The target is a Rieske domain-containing protein from Myxococcota.

Target sequence: MGTRLVIATTEELPEAEPHLVVHDGVPYCVVKIGGEVKAYVAVCPHKDLAIVPLRLKRGRILCPHHGATFDPGTGKVVDDAGKDVPCGLCKVDVETDHDGLLCIEARKRHRKMLKKKERKRVEQAASKA

Starting minibinder: PSLSELREIIRAGVRNHMAKGFSKKELKLNEENIVRYILKRNGLSEDLFNDALDFFSKIVDAQ

Backbone model:
């Protein structure tokens, strides 16, 4: 099915500060908005390039390649920066238990959202941090 | 806490996560964040992280 990744507790996550998690070369954005945790595959659908580094600009997730922005609460495109951005960010399942332990589910299909070369680049950057 | 006390706290934490359905593979994959969670849950300093992680790894390997 998928791989369970432990992130933190919901309480520990700072409001409106995106957190990067990398698994198998796939970058994930985890962000708390209005007390609710949202997660996305951090890949911009314009050119399927990793959104790394993760930053909010004026409350929006900013793609560093072409400047597209996405709503961190919904993943939808806010400003496509004059490019043809075909869709929002891919949502990722978030699970929280009664202790507040926060997990996301990494799925094999997420690996297909960026090319192998890009996944290797992301993985190498994460391991060298 | 003494190192013996820390070890038993980590052992209890491993058992708690196994009761939540974490497999040995999942415990190893997530070991750092689980250890941080255990320390925070027990009001323990992050200075204990390396000792706690070493205990966690050895306890999980023995499962």
């Amino acid at each position: 099915m998928g791989t369970r990744l432990v992130i933190a507790t919901t309480e520990e996550l700072p409001e409106a500060e995106p957190h990067l998690v990398v698994h198998d070369g796939v970058p994930y954005c985890v962000v708390k908005i209005g007390g609710e945790v949202k997660a996305y595959v951090a890949v911009c659908p314009h050119k399927d390039l990793a959104i790394v580094p993760l930053r909010l600009k004026r409350g929006r997730i900013l793609c560093p390649h072409h400047g597209a922005t996405f709503d961190p609460g919904t993943g939808k495109v806010v400003d496509d920066a004059g490019k043809d951005v075909p869709c929002g960010l891919c949502k990722v399942d978030v699970e929280t238990d009664h202790d507040g332990l926060l997990c996301i589910e990494a799925r094999k299909r997420h690996r297909k959202m960026l090319k192998k070369k890009e996944r290797k680049r992301v993985e190498q950057a994460a391991s060298k941090a | 806490p003494s190192l013996s006390e820390l070890r038993e706290i980590i052992r209890a934490g491993v058992r708690n996560h196994m009761a939540k359905g974490f497999s040995k593979k999942e415990l190893k994959l997530n070991e750092e964040n689980i250890v941080r969670y255990i320390l925070k849950r027990n009001g323990l300093s992050e200075d204990l992280f390396n000792d706690a992680l070493d205990f966690f790894s050895k306890i999980v390997d023995a499962q």

Every structure and binding outcome here is computed rather than measured.

Q: Does a candidate with L29S and N33D at least match the starting binder?

A: No, it is predicted to fall far short. In the binder's second helix, L29 rests against the target's L5 and H23, while N33 hydrogen-bonds to the backbone of target V6. Serine offers less nonpolar surface and aspartate lacks asparagine's hydrogen-bond donor, so either could explain why no reliable pose emerges.

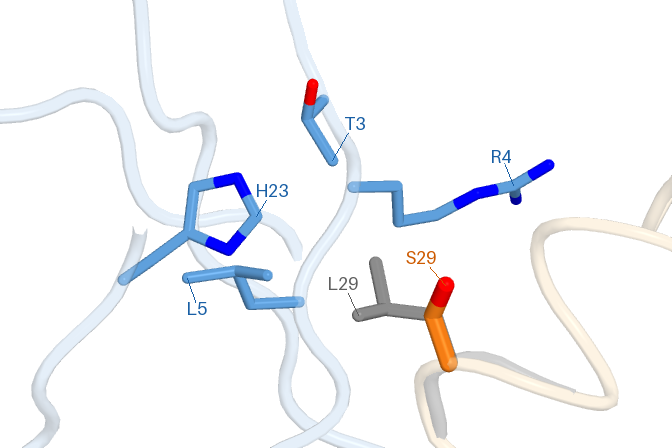
L29S is overlaid on the earlier pose, with the old side chain gray, the new one orange and target residues including L5 and H23 blue. These views use one predicted model apiece and draw its polar contacts as dashes; the discussion ignores those that don't recur across predictions.

Q: Do F22Y, E26M and R41N tighten binding?

A: No, predicted binding is much weaker. The binder's F22 sits in a loop against target R4, V6 and L101, while its E26 and R41 form salt bridges with target R4 and D99, respectively. Removing both charges may be what leaves the docking uncertain.

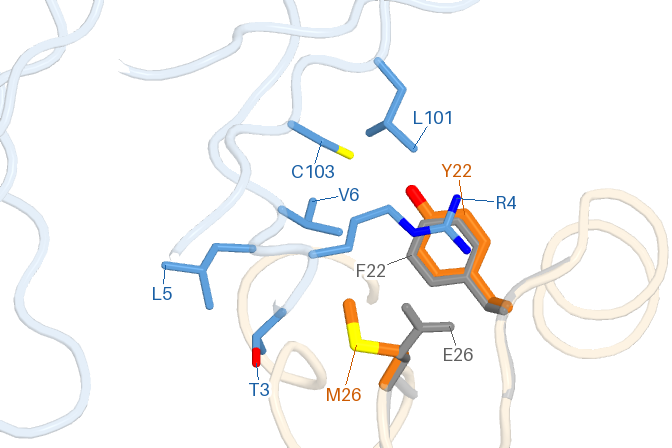
F22Y and E26M are overlaid on the earlier pose near target R4, V6 and L101.

Q: Do L29I and N30T impair binding?

A: No, they improve predicted binding, giving a new running best. Both second-helix positions give something up: I29 touches target H23 but not L5, and T30 hydrogen-bonds to the target backbone at V6 but not R4. However, binder K20 and E26 gain hydrogen bonds to R4, which may compensate.

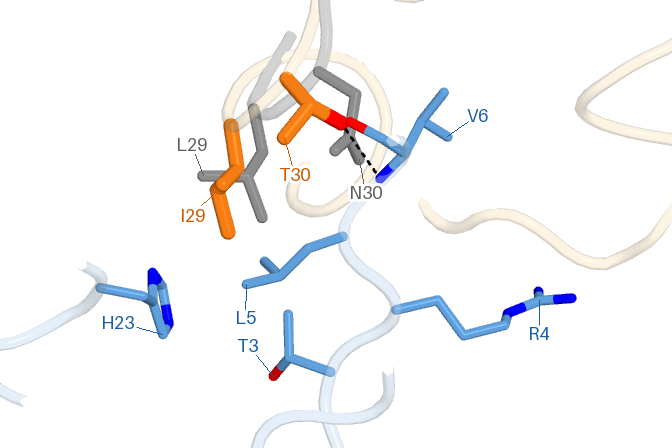
N30T and L29I appear with target R4, L5, V6 and H23.

Q: If the running best acquires T30N, V35I and Y37E, which way does binding move?

A: Downward, by the prediction. Binder Y37 lies against target T9 and L101 and hydrogen-bonds to D99. Glutamate gives this up and puts a negative charge near the target's E12, a plausible cause. Binder N30 regains its bond to target R4, and position 35 makes no lasting contact either way.

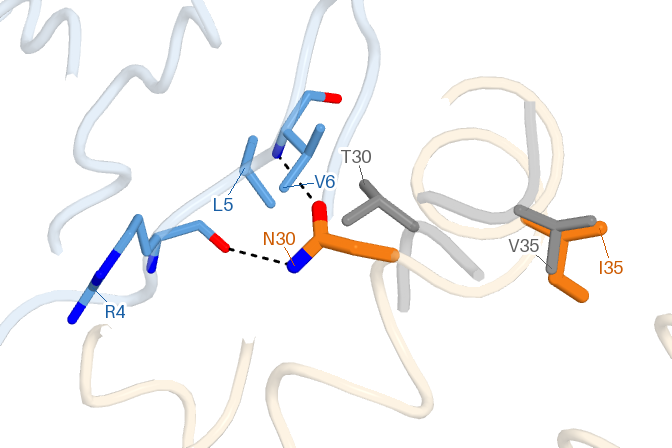
T30N and V35I are shown with target R4, L5 and V6.

Q: Does a candidate with E26S, Y37H and R41L measure up to the running best?

A: No, it is predicted to be far worse, with no dependable placement. The second helix loses the charges that pair with target R4 and D99, and its ring against target T9 and L101 shrinks. Any of these could contribute.

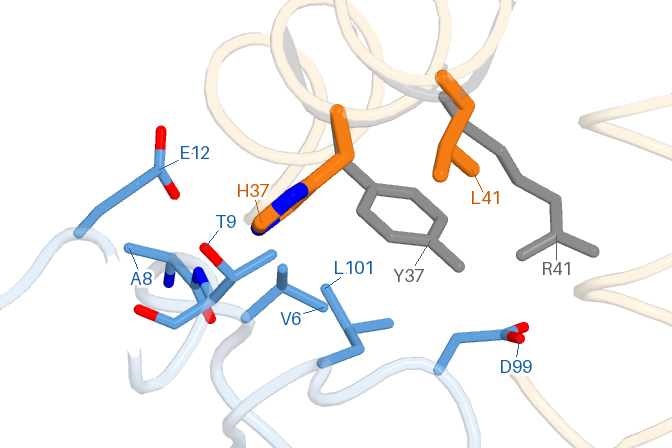
Y37H and R41L are overlaid on the earlier pose near target T9, D99 and L101.

Q: Do K20W and Y37T make the binder hold more tightly?

A: No, modelled binding weakens sharply and the pose is unresolved. In the first helix, tryptophan cannot reproduce K20's salt bridge to target D97. Threonine is probably too short to replace Y37 against target T9 and L101.

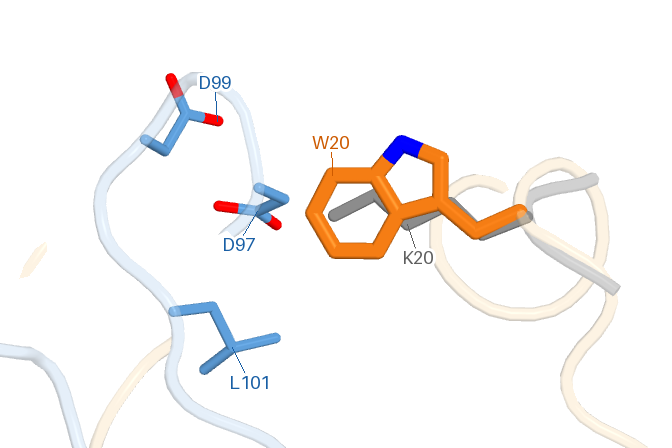
K20W appears with target D97, D99 and L101.

Q: Do F22L and I29E harm binding?

A: Yes, severely, according to the prediction. Binder F22 contacts target R4, V6 and C103, and binder I29 meets target H23. Losing the ring while adding charge at a nonpolar contact may explain why no convincing complex forms.

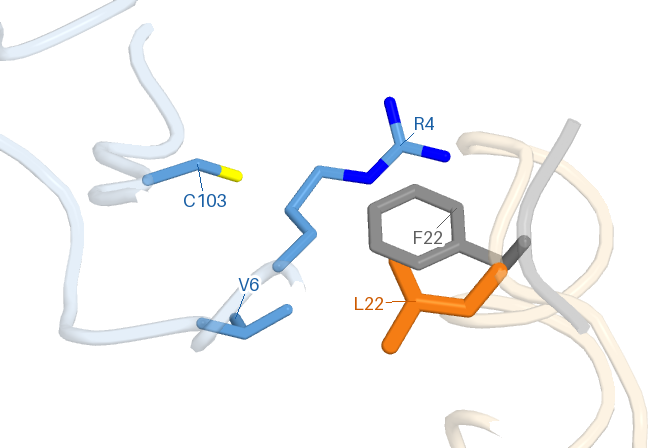
F22L is shown with target R4, V6 and C103.

Q: Where would F22M and E26D take binding?

A: Far downward, the model suggests, with no clear docking. Both original residues lean on the target's R4. Methionine lacks a flat aromatic face, and aspartate keeps the charge with less reach, so shape may matter here.

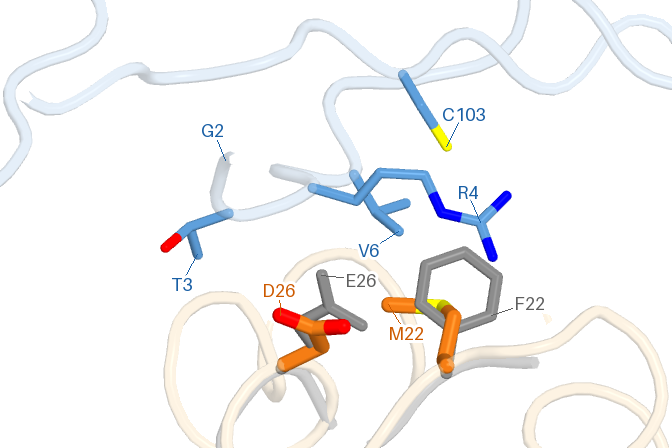
F22M and E26D appear with target R4, V6 and C103.

Q: Is a candidate with G21Q and T30I at least as good as the running best?

A: No, it falls well short in the prediction and cannot be reliably placed. The binder's G21 makes a backbone hydrogen bond to target R4, perhaps using a loop shape that favors glycine. Isoleucine lacks the hydroxyl that bonds T30 to target V6.

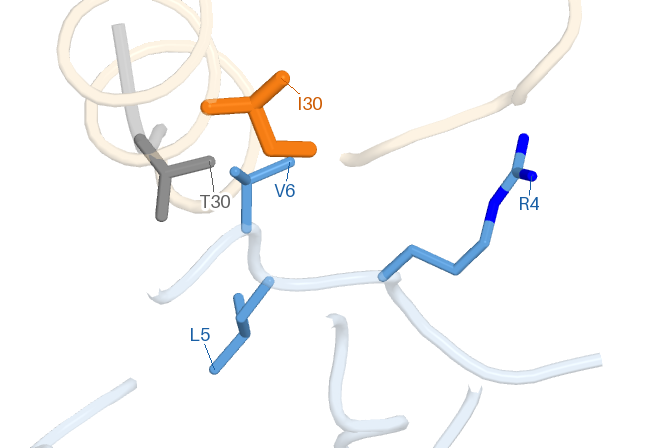
T30I is overlaid on the earlier pose beside target R4, L5 and V6.

Q: Do H17M, T30N and E32R strengthen binding?

A: Yes, predicted binding is much tighter, and this becomes the running best. In the first helix, H17 only grazes the target's L101, whereas nonpolar M17 settles against it, joined by binder K20 and F22. Binder N30 bonds to the target backbone at both R4 and V6, while R32 has no stable partner. Better coverage of L101 is a plausible explanation, especially as T30N also appears in an earlier, weaker candidate, but no mutation is tested alone.

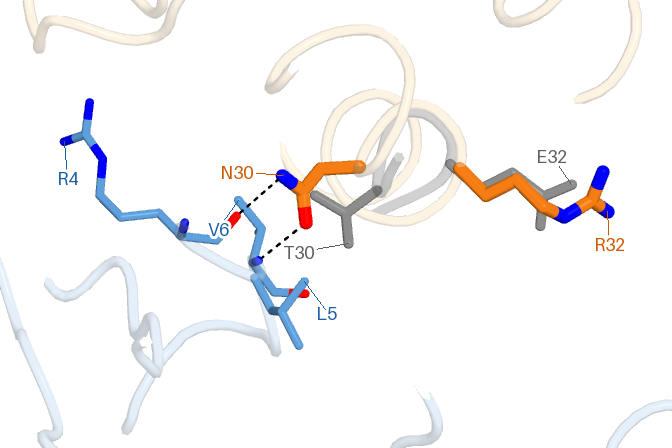
T30N and E32R are shown with target R4, L5 and V6.

Q: Do N16E and F22Y weaken binding?

A: No, predicted binding improves, and both join the running best. Binder position 16 loses a faint contact with target D99, and Y22 keeps target R4 and V6 but leaves L101. These contacts do not explain the gain. Tyrosine's acceptance here does suggest that E26M or R41N hurt the earlier F22Y candidate.

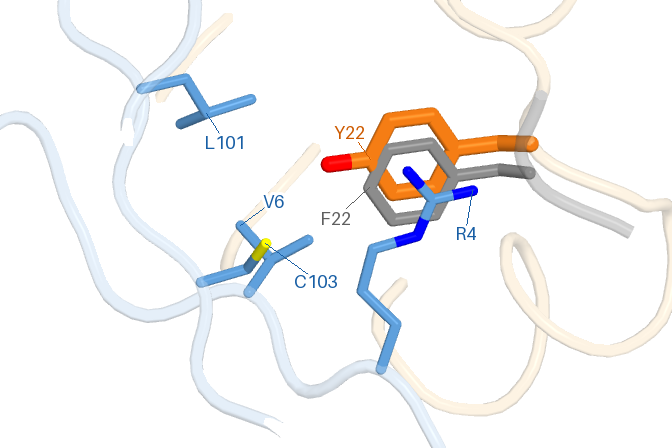
F22Y appears with target R4, V6, L101 and C103.

Q: Suppose the running best gains N30I and Y37V: which way does binding go?

A: Steeply down in the model, leaving the pose uncertain. Isoleucine cannot make N30's side-chain hydrogen bonds to the target backbone, and valine probably covers less of target T9 and L101 than Y37 does.

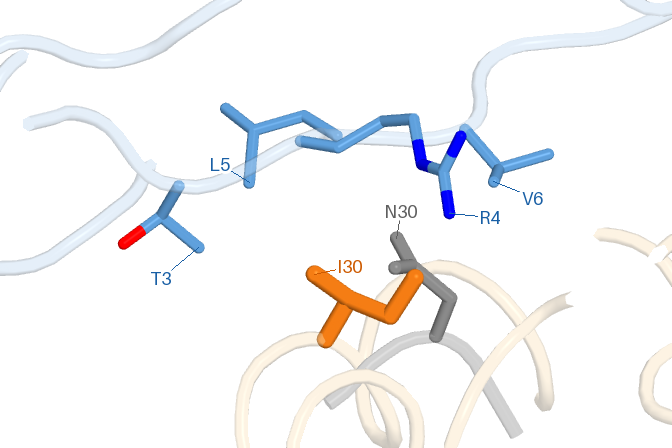
N30I is shown with target T3, R4, L5 and V6.

Q: Does a candidate with K20H and R41E clear the bar set by the running best?

A: No, it is predicted to miss by a wide margin. Binder K20 pairs with target D97 and D99, and binder R41 with D99. A mostly neutral histidine and a negative glutamate likely suit this acidic patch poorly, and no trustworthy pose results.

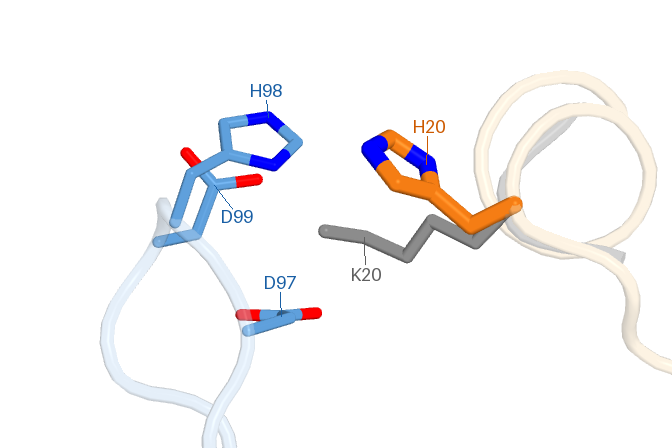
K20H is overlaid on the earlier pose near target D97, H98 and D99.

Q: Is binding tighter with I29V and N30F?

A: No, it is computed to be far weaker, without a settled placement. Valine trims the binder's I29, which now touches target T3. Phenylalanine removes N30's hydrogen-bonding amide and may crowd the target strand.

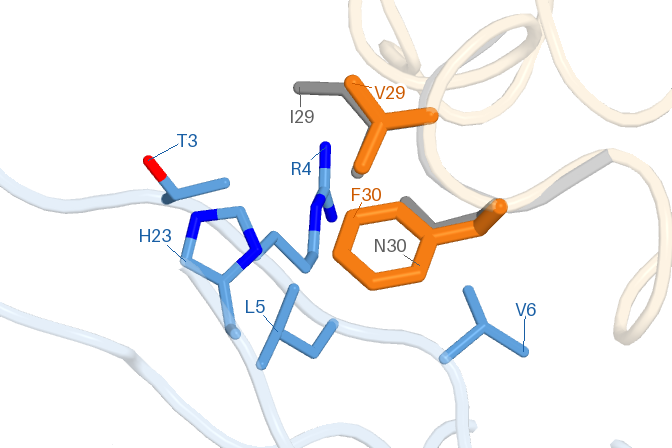
N30F and I29V are overlaid on the earlier pose beside target T3, R4, L5 and V6.

Q: Do K20Y, Y22W and K40Q compromise binding?

A: Yes, predicted binding suffers greatly and the docking is unclear. The binder loses K20's salt bridges to target D97 and D99, and K40's to target E12. Tryptophan may also be too bulky against target R4 and V6.

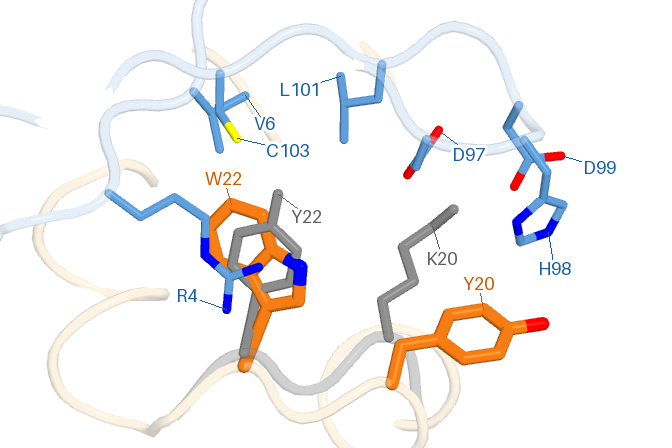
K20Y and Y22W are overlaid on the earlier pose near target R4, V6, D97 and D99.

Q: In which direction would G21E and N30Y shift binding?

A: Sharply downward in the prediction, with no credible pose. Binder G21 and N30 both hydrogen-bond to the target's R4. Glutamate may strain the loop, while tyrosine is probably too large to reproduce asparagine's bonds.

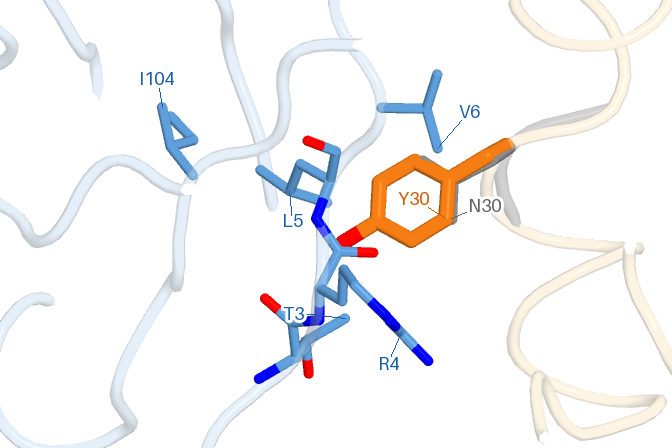
N30Y is overlaid on the earlier pose beside target R4, L5 and V6.

Q: Can a candidate with E26P and N33G match the running best?

A: No, it is predicted to trail far behind, its placement in doubt. The mutations remove a salt bridge to target R4 and hydrogen bonds to the target backbone at V6 and I7. Proline and glycine may also destabilize the second helix.

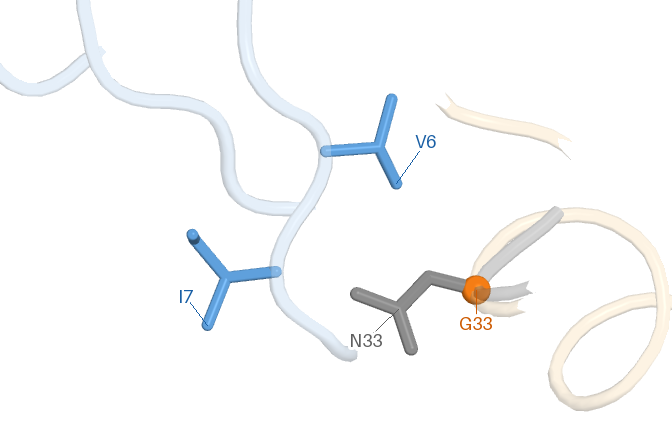
N33G is overlaid on the earlier pose beside target V6 and I7.

The best design overall carries N16E, H17M, F22Y, L29I and E32R, with asparagine restored at position 30. It is predicted to bind far better than the start, through a confidently modelled interface.

Final sequence: PSLSELREIIRAGVREMMAKGYSKKELKINERNIVRYILKRNGLSEDLFNDALDFFSKIVDAQ

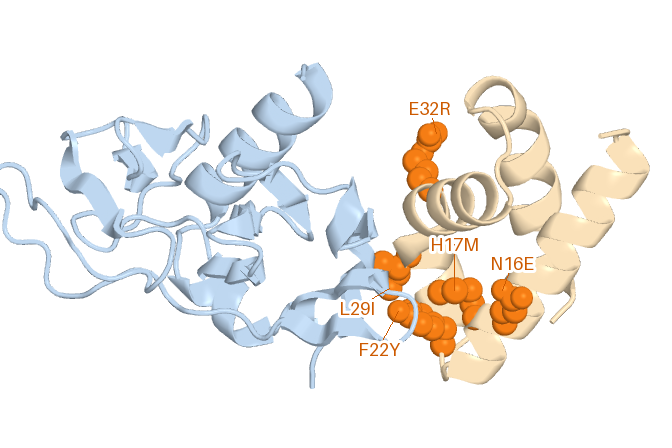
The final complex shows the target in pale blue and the binder in pale orange, with side chains that differ from the start as orange spheres.

The predictions favor a binder that hydrogen-bonds to the target's strand from R4 to I7. That calls for small polar side chains: asparagine at binder positions 30 and 33, with threonine tolerated at 30. Around the target's R4 and V6, they favor binder G21, phenylalanine or tyrosine at 22, and E26. Nonpolar contact comes from binder M17 and Y37 at target L101, I29 at target T3, and I34 at target V6. Positive charges at binder positions 20, 40 and 41 complement the target's D97, D99 and E12.

Because mutations come in groups, these preferences are inferences. The predictions argue against hydrophobic or bulky residues at binder position 30, replacing Y37 with something smaller or acidic, removing or reversing the paired charges, and putting helix breakers in the second helix.